Mutating a nanobody against a fasciclin domain protein

The target was a fasciclin domain-containing protein from Mucilaginibacter, possibly just one domain of it: MKKLLLIFLTLLFANTMFAQRIAIPTTPVTDSIKARRLSKNEMKEVDGIKMGTGWDVVENVHRAPKFTILFDALRASGLIATFKSRGPFTVFAPDNTAFEAMPNGRLDTLMKKAHQLELTCILAGHAVPGSLNIKQLAKKINSNKGAYKLTTLAGTKLTAKLDNEDVVLIDELGNEGKITTADIKQSNGLIHVITKVLLPKNNAI

The starting binder was a 115-residue nanobody (VHH): EVQLVESGGGLVQAGESLRLSCAASGSISTNAFYGWYRQPPGKQREGVAAILLLGITVYAESVKGRFAISKANAKNTVYLQMNSLRPEDTAVYYCKVFQGPDAYWGQGTQVTVSS

This is the structural model for those sequences.
């Protein structure tokens, strides 16, 4: 019990000191990656992205003008409570343009009540457990001979690769989504904005 | 290959409960997506409940608060506890397992809720 108490007190001091006094040098991941990054602890509207580190994934997506379709889809799929939970989650978030690029009628069909669990699978296929920033993702790509496999909350697979200076995600159908704005910190995880809705191979649930 | 067998269906009175089971055999990942679906008479198959990675559960609005999905990993079995049943819950209930890229369906079990 005394060792547990000492560890607890040390963690309290370390947290305070870490938050105020220890600066971990930031490696400029943007030197080799084209994706735009928002600064830590900053609330900004950049290209219609308005997010703050004090809010969870759902709150930030709800408040961001470029993510109105994603928010509606999260609600329709029953995933609001999931992405408000503690996490951490890494979410590859399609913006409105990415959703609008889906085949004609596909989004309208997915939003129907009868297709709720199909939409759930697709949206859960945009999140992985844990916190995986763009630097870590690039490092894992390089360490895995240029292709790093991710298992999503839906149990689907994504392949992360570098395409020139872009970090790209390849879905199970071979379609490619580019990360354009990376490392958007949430109270319960990270958002990376992507250019395409990622799909599973057997998406017809 | 994966084979799914549903059981636990039957005829019940409105307000009663049933528990459906789906026993899975074959090569199944612990990361598989599990879902319960139903096809009411004359209607399209619709999703009822899903259990995702990390034990995350999702429900159709029409069954939220009345149905509960669960999984017994040691038995490769997924369950649907159906409480406060209504005549509109009458359908053939199907289990689905998705482990990308493959999806597998059971044969279905009939649930009939009389008023």
């Amino acid at each position: 019990m005394k060792k547990l108490l000492l560890i607890f007190l040390t963690l309290l001091f370390a947290n305070t000191m870490f938050a105020q006094r220890i600066a971990i040098p930031t490696t400029p991941v943007t030197d080799s990656i084209k994706a735009r990054r928002l600064s830590k602890n900053e609330m900004k509207e950049v290209d219609g992205i308005k997010m703050g580190t004090g809010w969870d994934v759902v709150e930030n997506v709800h408040r961001a003008p470029k993510f109105t379709i994603l928010f509606d889809a999260l609600r329709a799929s029953g995933l609001i409570a999931t992405f408000k939970s503690r996490g951490p989650f890494t979410v590859f978030a399609p913006d409105n343009t990415a959703f609008e690029a889906m085949p004609n009628g596909r989004l309208d069909t997915l939003m129907k009540k009868a297709h709720q669990l199909e939409l759930t699978c697709i949206l859960a296929g945009h999140a992985v457990p844990g916190s995986l920033n763009i630097k870590q993702l690039a490092k894992k790509i390089n360490s895995n001979k240029g292709a790093y496999k991710l298992t999503t909350l839906a149990g689907t697979k994504l392949t992360a690769k570098l395409d020139n200076e872009d970090v790209v995600l390849i879905d199970e159908l071979g379609n490619e989504g580019k990360i354009t704005t990376a490392d958007i910190k949430q109270s319960n995880g990270l958002i990376h904005v992507i250019t395409k809705v990622l799909l599973p191979k057997n998406n017809a649930i | 290959e994966v084979q799914l067998v549903e059981s636990g269906g039957g005829l019940v009175q409105a307000g009663e409960s049933l528990r459906l089971s789906c026993a899975a055999s074959g090569s199944i990942s612990t990361n598989a997506f599990y879902g319960w679906y139903r096809q009411p008479p004359g209607k399209q198959r619709e999703g009822v409940a899903a259990i995702l990675l990390l034990g995350i559960t999702v429900y159709a609005e029409s069954v939220k608060g009345r149905f509960a999905i669960s999984k017994a990993n040691a038995k490769n079995t997924v369950y649907l506890q159906m409480n406060s049943l209504r005549p509109e819950d009458t359908a053939v209930y199907y289990c689905k397992v998705f482990q990308g890229p493959d999806a597998y369906w059971g044969q279905g079990t009939q649930v009939t809720v009389s008023s």

The site on the target included helical residues around G78–T82 and Q116–A124, strand residue P129, the L153/A154 loop and a loop near the C terminus at K201/N202. The starting binder covered target T82, T120, P129 and L153 with CDR2, and reached target K201 and N202 with CDR3. Binder F33 in CDR1 lay against target C121, and framework Y37 against target L117. Numbering is sequential along each chain and follows no antibody scheme. All structures and effects below came from computational prediction, and none was measured.

1. G100V, in CDR3, gave reason to expect weaker binding than the starting design. Binder G100 had only grazed target G155 and E172, whereas valine rested against T156 and E172. The added contact brought no benefit, perhaps because a branched side chain restricts a loop where glycine allows unusual backbone angles. The start remained the running best.

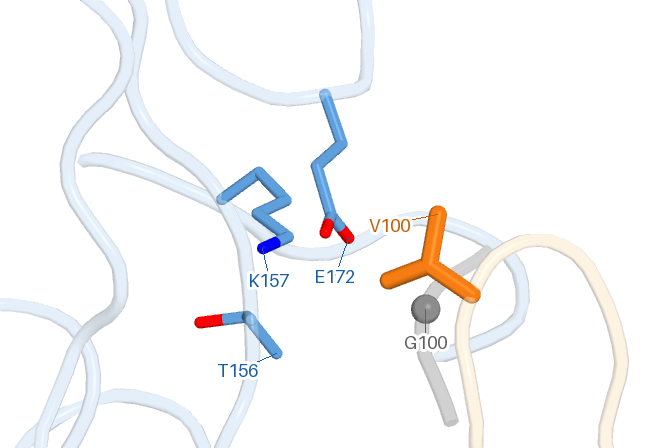
G100V near target T156, K157 and E172, with the old side chain in gray, the new one in orange and target residues in blue. Dashes in these pictures mark polar contacts in a single prediction; the text goes by what most predictions agree on, which may be fewer bonds.

2. With F33W in CDR1 and L52I in CDR2, the target was predicted to be held more weakly. Tryptophan kept the contact with target C121 and added one with A154, including a hydrogen bond to its backbone. Binder L52 had brushed target L79, T120, A124 and L153, while isoleucine brushed only the last two. Binder F98 also lost target P200. The larger ring may have crowded its neighbors, but either mutation could have been responsible, and both were dropped.

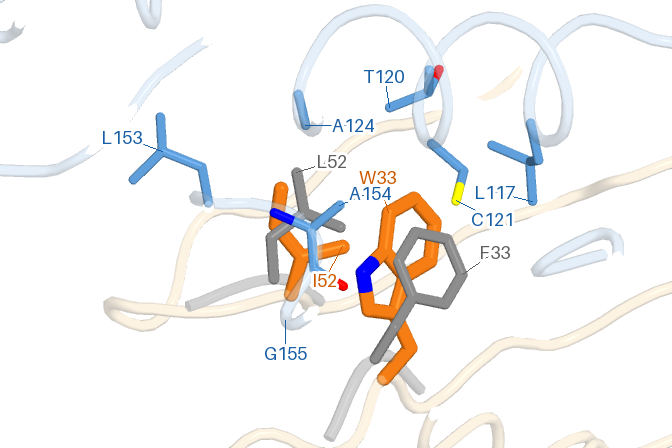
F33W and L52I among target T120, C121, A124, L153 and A154.

3. N31D in CDR1 with P101L in CDR3 was computed to be strongly unfavorable. Binder N31 had been a marginal contact near target T151, A154 and G155. Binder P101 had leaned on target K201 and made a backbone hydrogen bond to N202. The variant could not be placed reliably on the target, so there were no new contacts to interpret. Losing proline's rigidity or adding a charge could each have contributed. The pair was discarded.

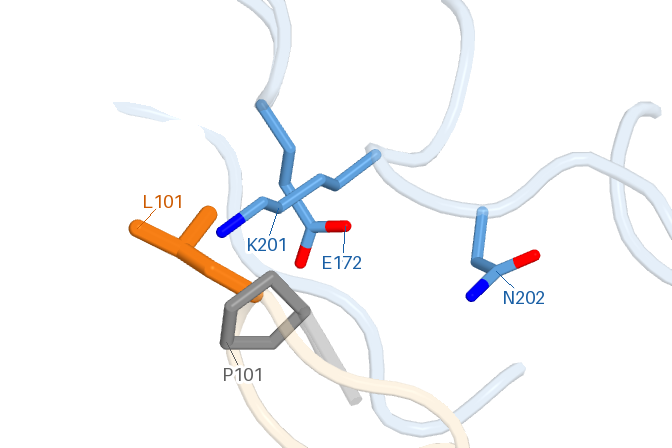
P101L with target E172, K201 and N202.

4. There was reason to expect stronger binding from F98W and D102R, both in CDR3. Binder F98 had touched target C121, T156, P200 and N202, and tryptophan exchanged C121 for K201 while keeping the rest. Binder D102 had only skimmed target N202, and arginine found no consistent partner. A broader ring may have suited this loop surface, although the charge reversal could also have mattered. This variant became the running best.

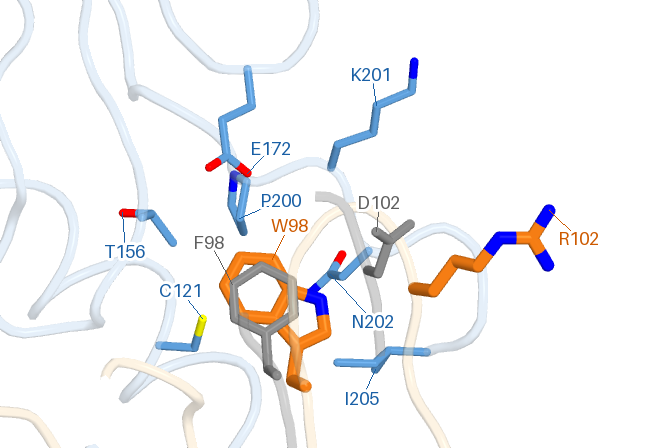
F98W and D102R near target C121, T156, P200, K201 and N202.

5. Adding Q99H in CDR3 was predicted to tighten the hold on the target. Neither glutamine nor histidine made a consistent contact with it, so the contacts did not explain the gain. An effect on the shape of CDR3 was one possibility. H99 was carried forward with W98 and R102.

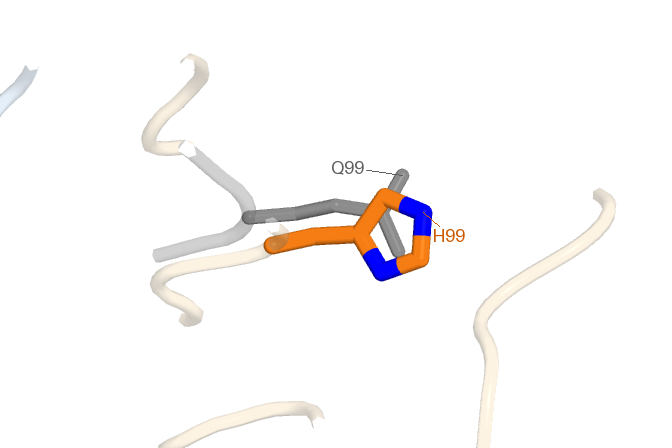
Q99H, with no target residue close enough to be drawn.

6. N31M in CDR1 with K96Y in CDR3 came out as highly unfavorable for predicted binding. In the running best, binder N31 lay against target T151, and binder K96 formed a salt bridge with target E118. Methionine only grazed T151 and G155, tyrosine only grazed A204, and the nanobody shifted on the target. Removing the charge pair was a plausible cause, though it was not tested separately. Neither mutation was kept.

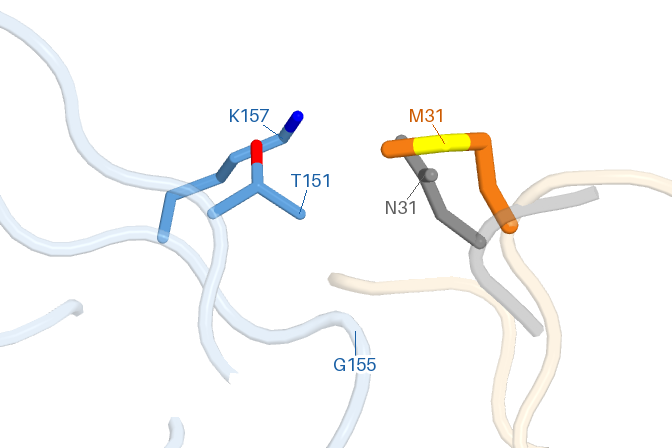
N31M beside target T151, G155 and K157.

7. I56E, in CDR2, gave reason to expect much weaker binding. Isoleucine had spanned target T82 and L153, and glutamate retained only T82. Binder L53 picked up a contact with target P129, which evidently did not compensate. A carboxylate is costly to shield from water without a partner, so it probably suited this largely nonpolar patch poorly. The running best was unchanged.

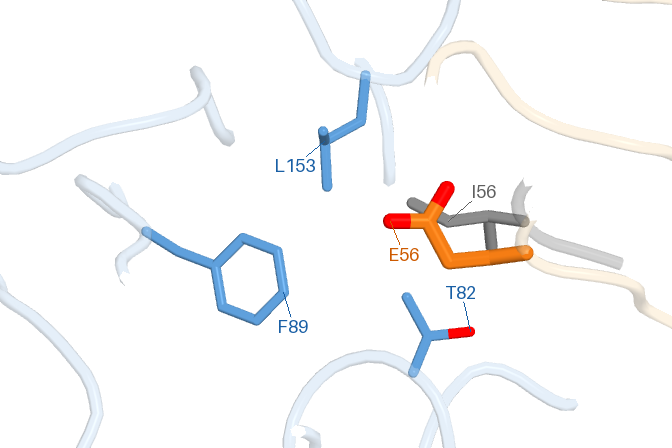
I56E with target T82, F89 and L153.

8. With L52Y in CDR2, the modelled hold on the target was far weaker. Leucine had sat against target T120 and L153. Tyrosine touched T120, C121 and A154 and hydrogen-bonded to the backbone of L117, but the binder moved. Binder V58 lost target G78, binder Y59 lost its backbone hydrogen bond to target Q116, and binder P101 lost target K201. The ring was probably too large to fit without disturbing the rest of the interface, and it was not adopted.

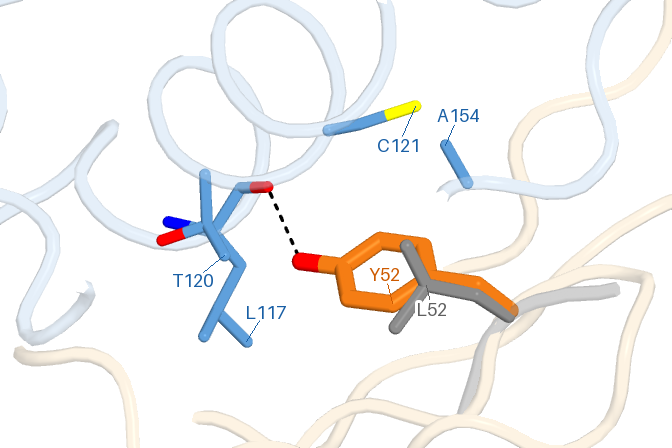
L52Y near target L117, T120, C121 and A154, with the old binder laid onto the new pose.

9. The prediction for N31I in CDR1 with V58S in CDR2 was strongly unfavorable. Isoleucine gave up the contact with target T151. Binder V58 had nestled against target G78, L79 and T120, while serine kept only T120 of these, hydrogen-bonding to it and to the backbone of S77. Binder L52 gained target A154, but binder L53 lost both its packing and its backbone-to-backbone hydrogen bond with target L153. The new polar bonds may have been a poor trade for these losses, though the two mutations could not be separated. Both were dropped.

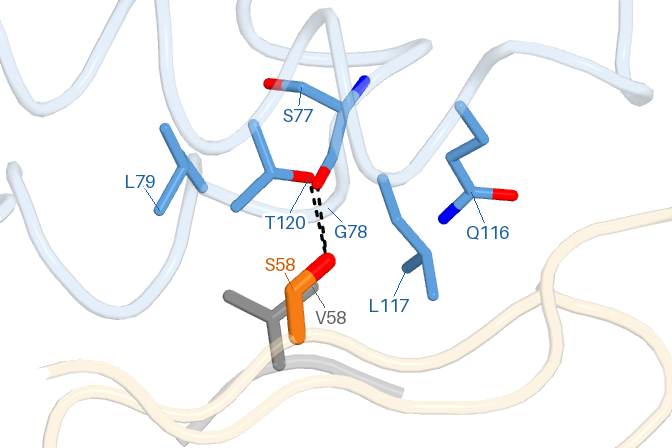
V58S among target S77, G78, L79 and T120.

10. Much weaker binding was expected from F33L in CDR1 combined with P101T in CDR3. Binder F33 had covered target C121 and A154, and leucine reached only A154. Threonine preserved the backbone hydrogen bond to target N202 but lost K201. The binder also shifted, with its V58 leaving target G78 and its Y37 gaining a hydrogen bond to the backbone of target I205. Each mutation removed a packing contact, so either could have done the damage. The running best stood.

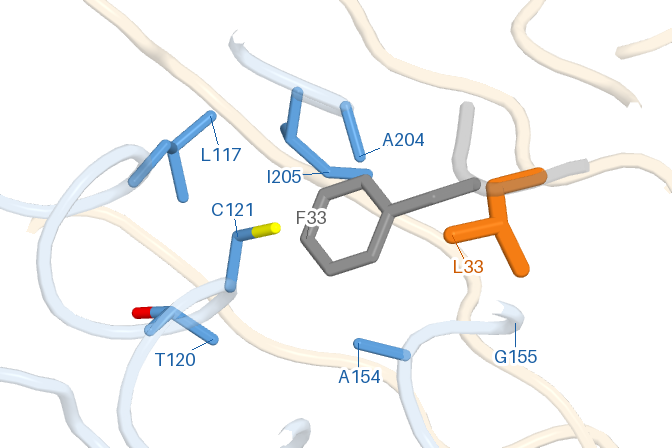
F33L with target L117, T120, C121 and A154.

11. With A50R in CDR2 and K96R in CDR3, the target was predicted to be held far more weakly. Binder A50 had sat against target L117, and binder K96 had paired with target E118. No dependable binding geometry emerged for the variant. Since K96R preserved the positive charge, the likelier culprit was a long, charged arginine in a space that had held a methyl group, but this remained an inference. The pair was set aside.

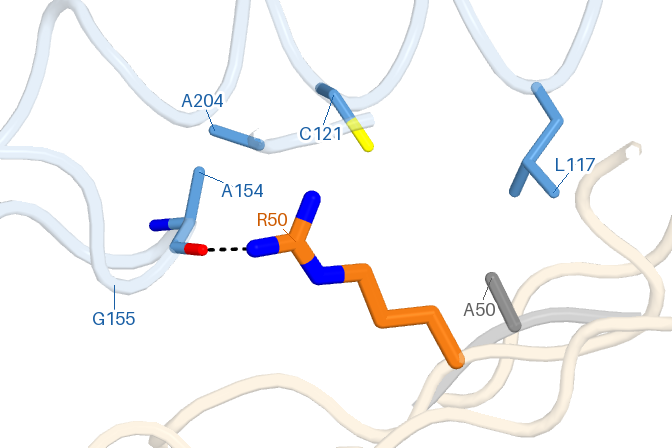
A50R near target L117, C121 and A154.

12. V58I, in CDR2, was computed to be very unfavorable. Isoleucine kept target L79 and T120 but traded G78 for L117, and binder W98 gained contacts with target T156 and K201. These changes did not readily explain so large a drop. One reading, consistent with the serine variant, was that valine fitted closely against G78 and neither a larger nor a smaller side chain reproduced that fit. Valine stayed.

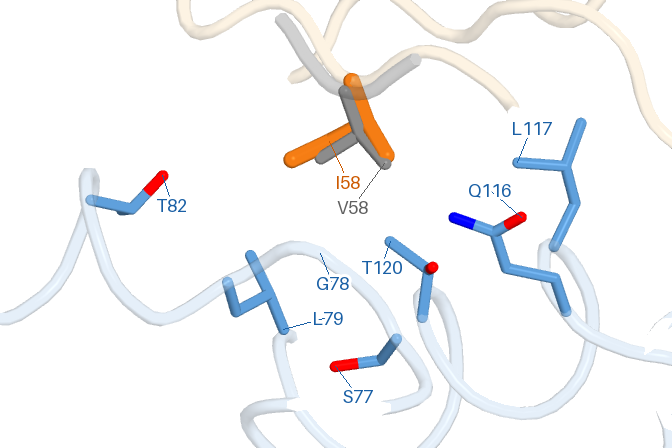
V58I among target G78, L79, L117 and T120.

13. L54I and Y59S, both in CDR2, gave reason to expect much weaker binding. Binder L54 had touched target P129 and L153, while its isomer reached only L153. Binder Y59 had made a backbone hydrogen bond to target Q116, which serine merely skimmed. Serine has the same backbone groups, so the tyrosine side chain may have helped position them. The loss could not be assigned to one mutation, and neither was retained.

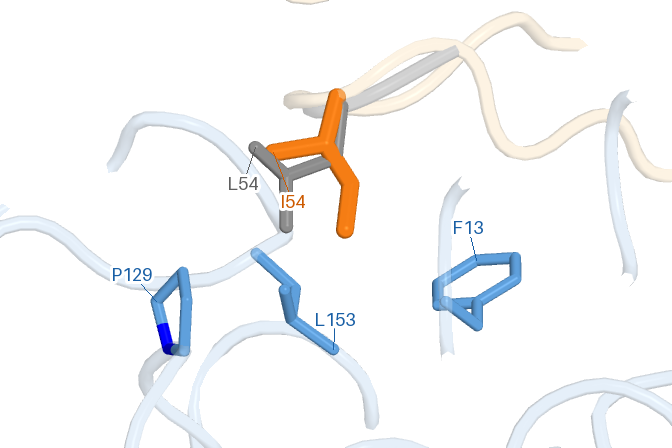
L54I with target P129 and L153.

14. With I56F in CDR2 and A103S in CDR3, the target was expected to be held more tightly. Phenylalanine kept target T82 and reached F89 in place of L153. Binder position 103 only brushed target N202, both as alanine and as serine. Aromatic packing against F89 was a plausible explanation and agreed with the poor result for glutamate, although A103S could have contributed. Both mutations joined the running best.

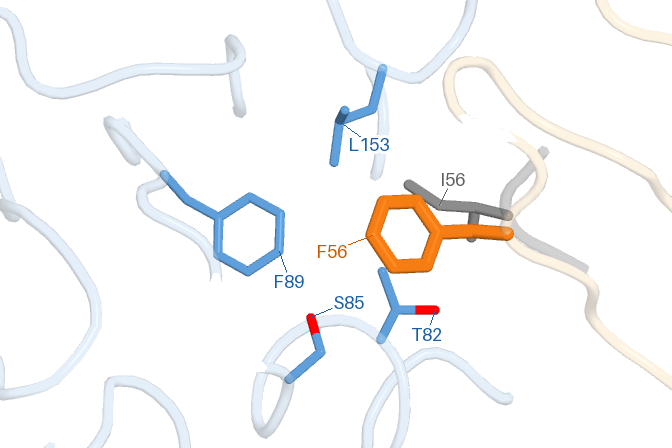
I56F with target T82, S85, F89 and L153.

15. F33M, in CDR1, was favorable for predicted binding. Methionine kept phenylalanine's contacts with target C121 and A154 and added T120. Its flexible, unbranched side chain may have followed the surface between helix and loop better than a rigid ring or a branched leucine could. This variant became the running best.

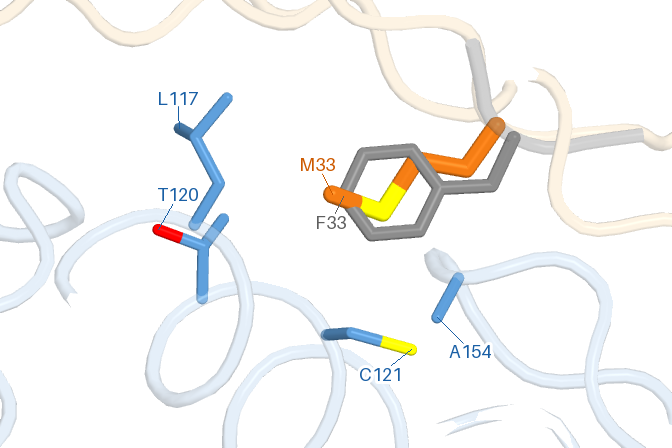
F33M among target L117, T120, C121 and A154.

The best design overall carried F33M, I56F, F98W, Q99H, D102R and A103S. It was predicted to bind far better than the start, with a confidently modelled interface: EVQLVESGGGLVQAGESLRLSCAASGSISTNAMYGWYRQPPGKQREGVAAILLLGFTVYAESVKGRFAISKANAKNTVYLQMNSLRPEDTAVYYCKVWHGPRSYWGQGTQVTVSS

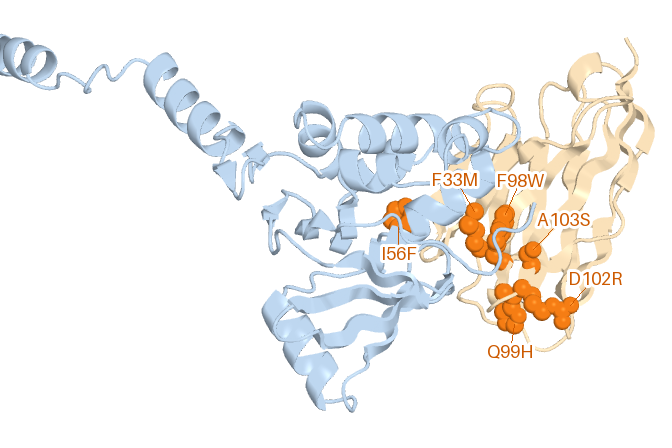
The final complex, with the target in pale blue, the binder in pale orange and side chains that differ from the start as orange spheres.

For this target, the predictions favored closely fitted, nonpolar side chains across CDR1 and CDR2. That meant a flexible binder M33 against target T120, C121 and A154, and an aromatic binder F56, which touched target T82, F89 and L153 in the final model. They also favored keeping a small A50 against target L117, a compact V58 against target G78, L79 and T120, and the leucines at binder 52–54 along target A124, P129 and L153. Backbone hydrogen bonds joined binder L53 to target L153 and binder Y59 to target Q116, while framework Y37 met target L117 and hydrogen-bonded to E118.

In CDR3, the favored combination was W98 near target C121, G100, and P101 against target K201, along with K96, which had paired with target E118 in earlier models. H99 helped without a consistent contact, and the individual contributions of W98, R102 and S103 stayed unresolved.

The predictions argued most directly against a negative charge at binder 56, a bulky ring at 52, isoleucine at 58 and valine at 100. Changes at binder 31, 50, 54, 59, 96 and 101 also fared badly, but were only tried in pairs. New hydrogen bonds repeatedly failed to make up for lost packing, so the models favored preserving the existing fit over adding polar contacts.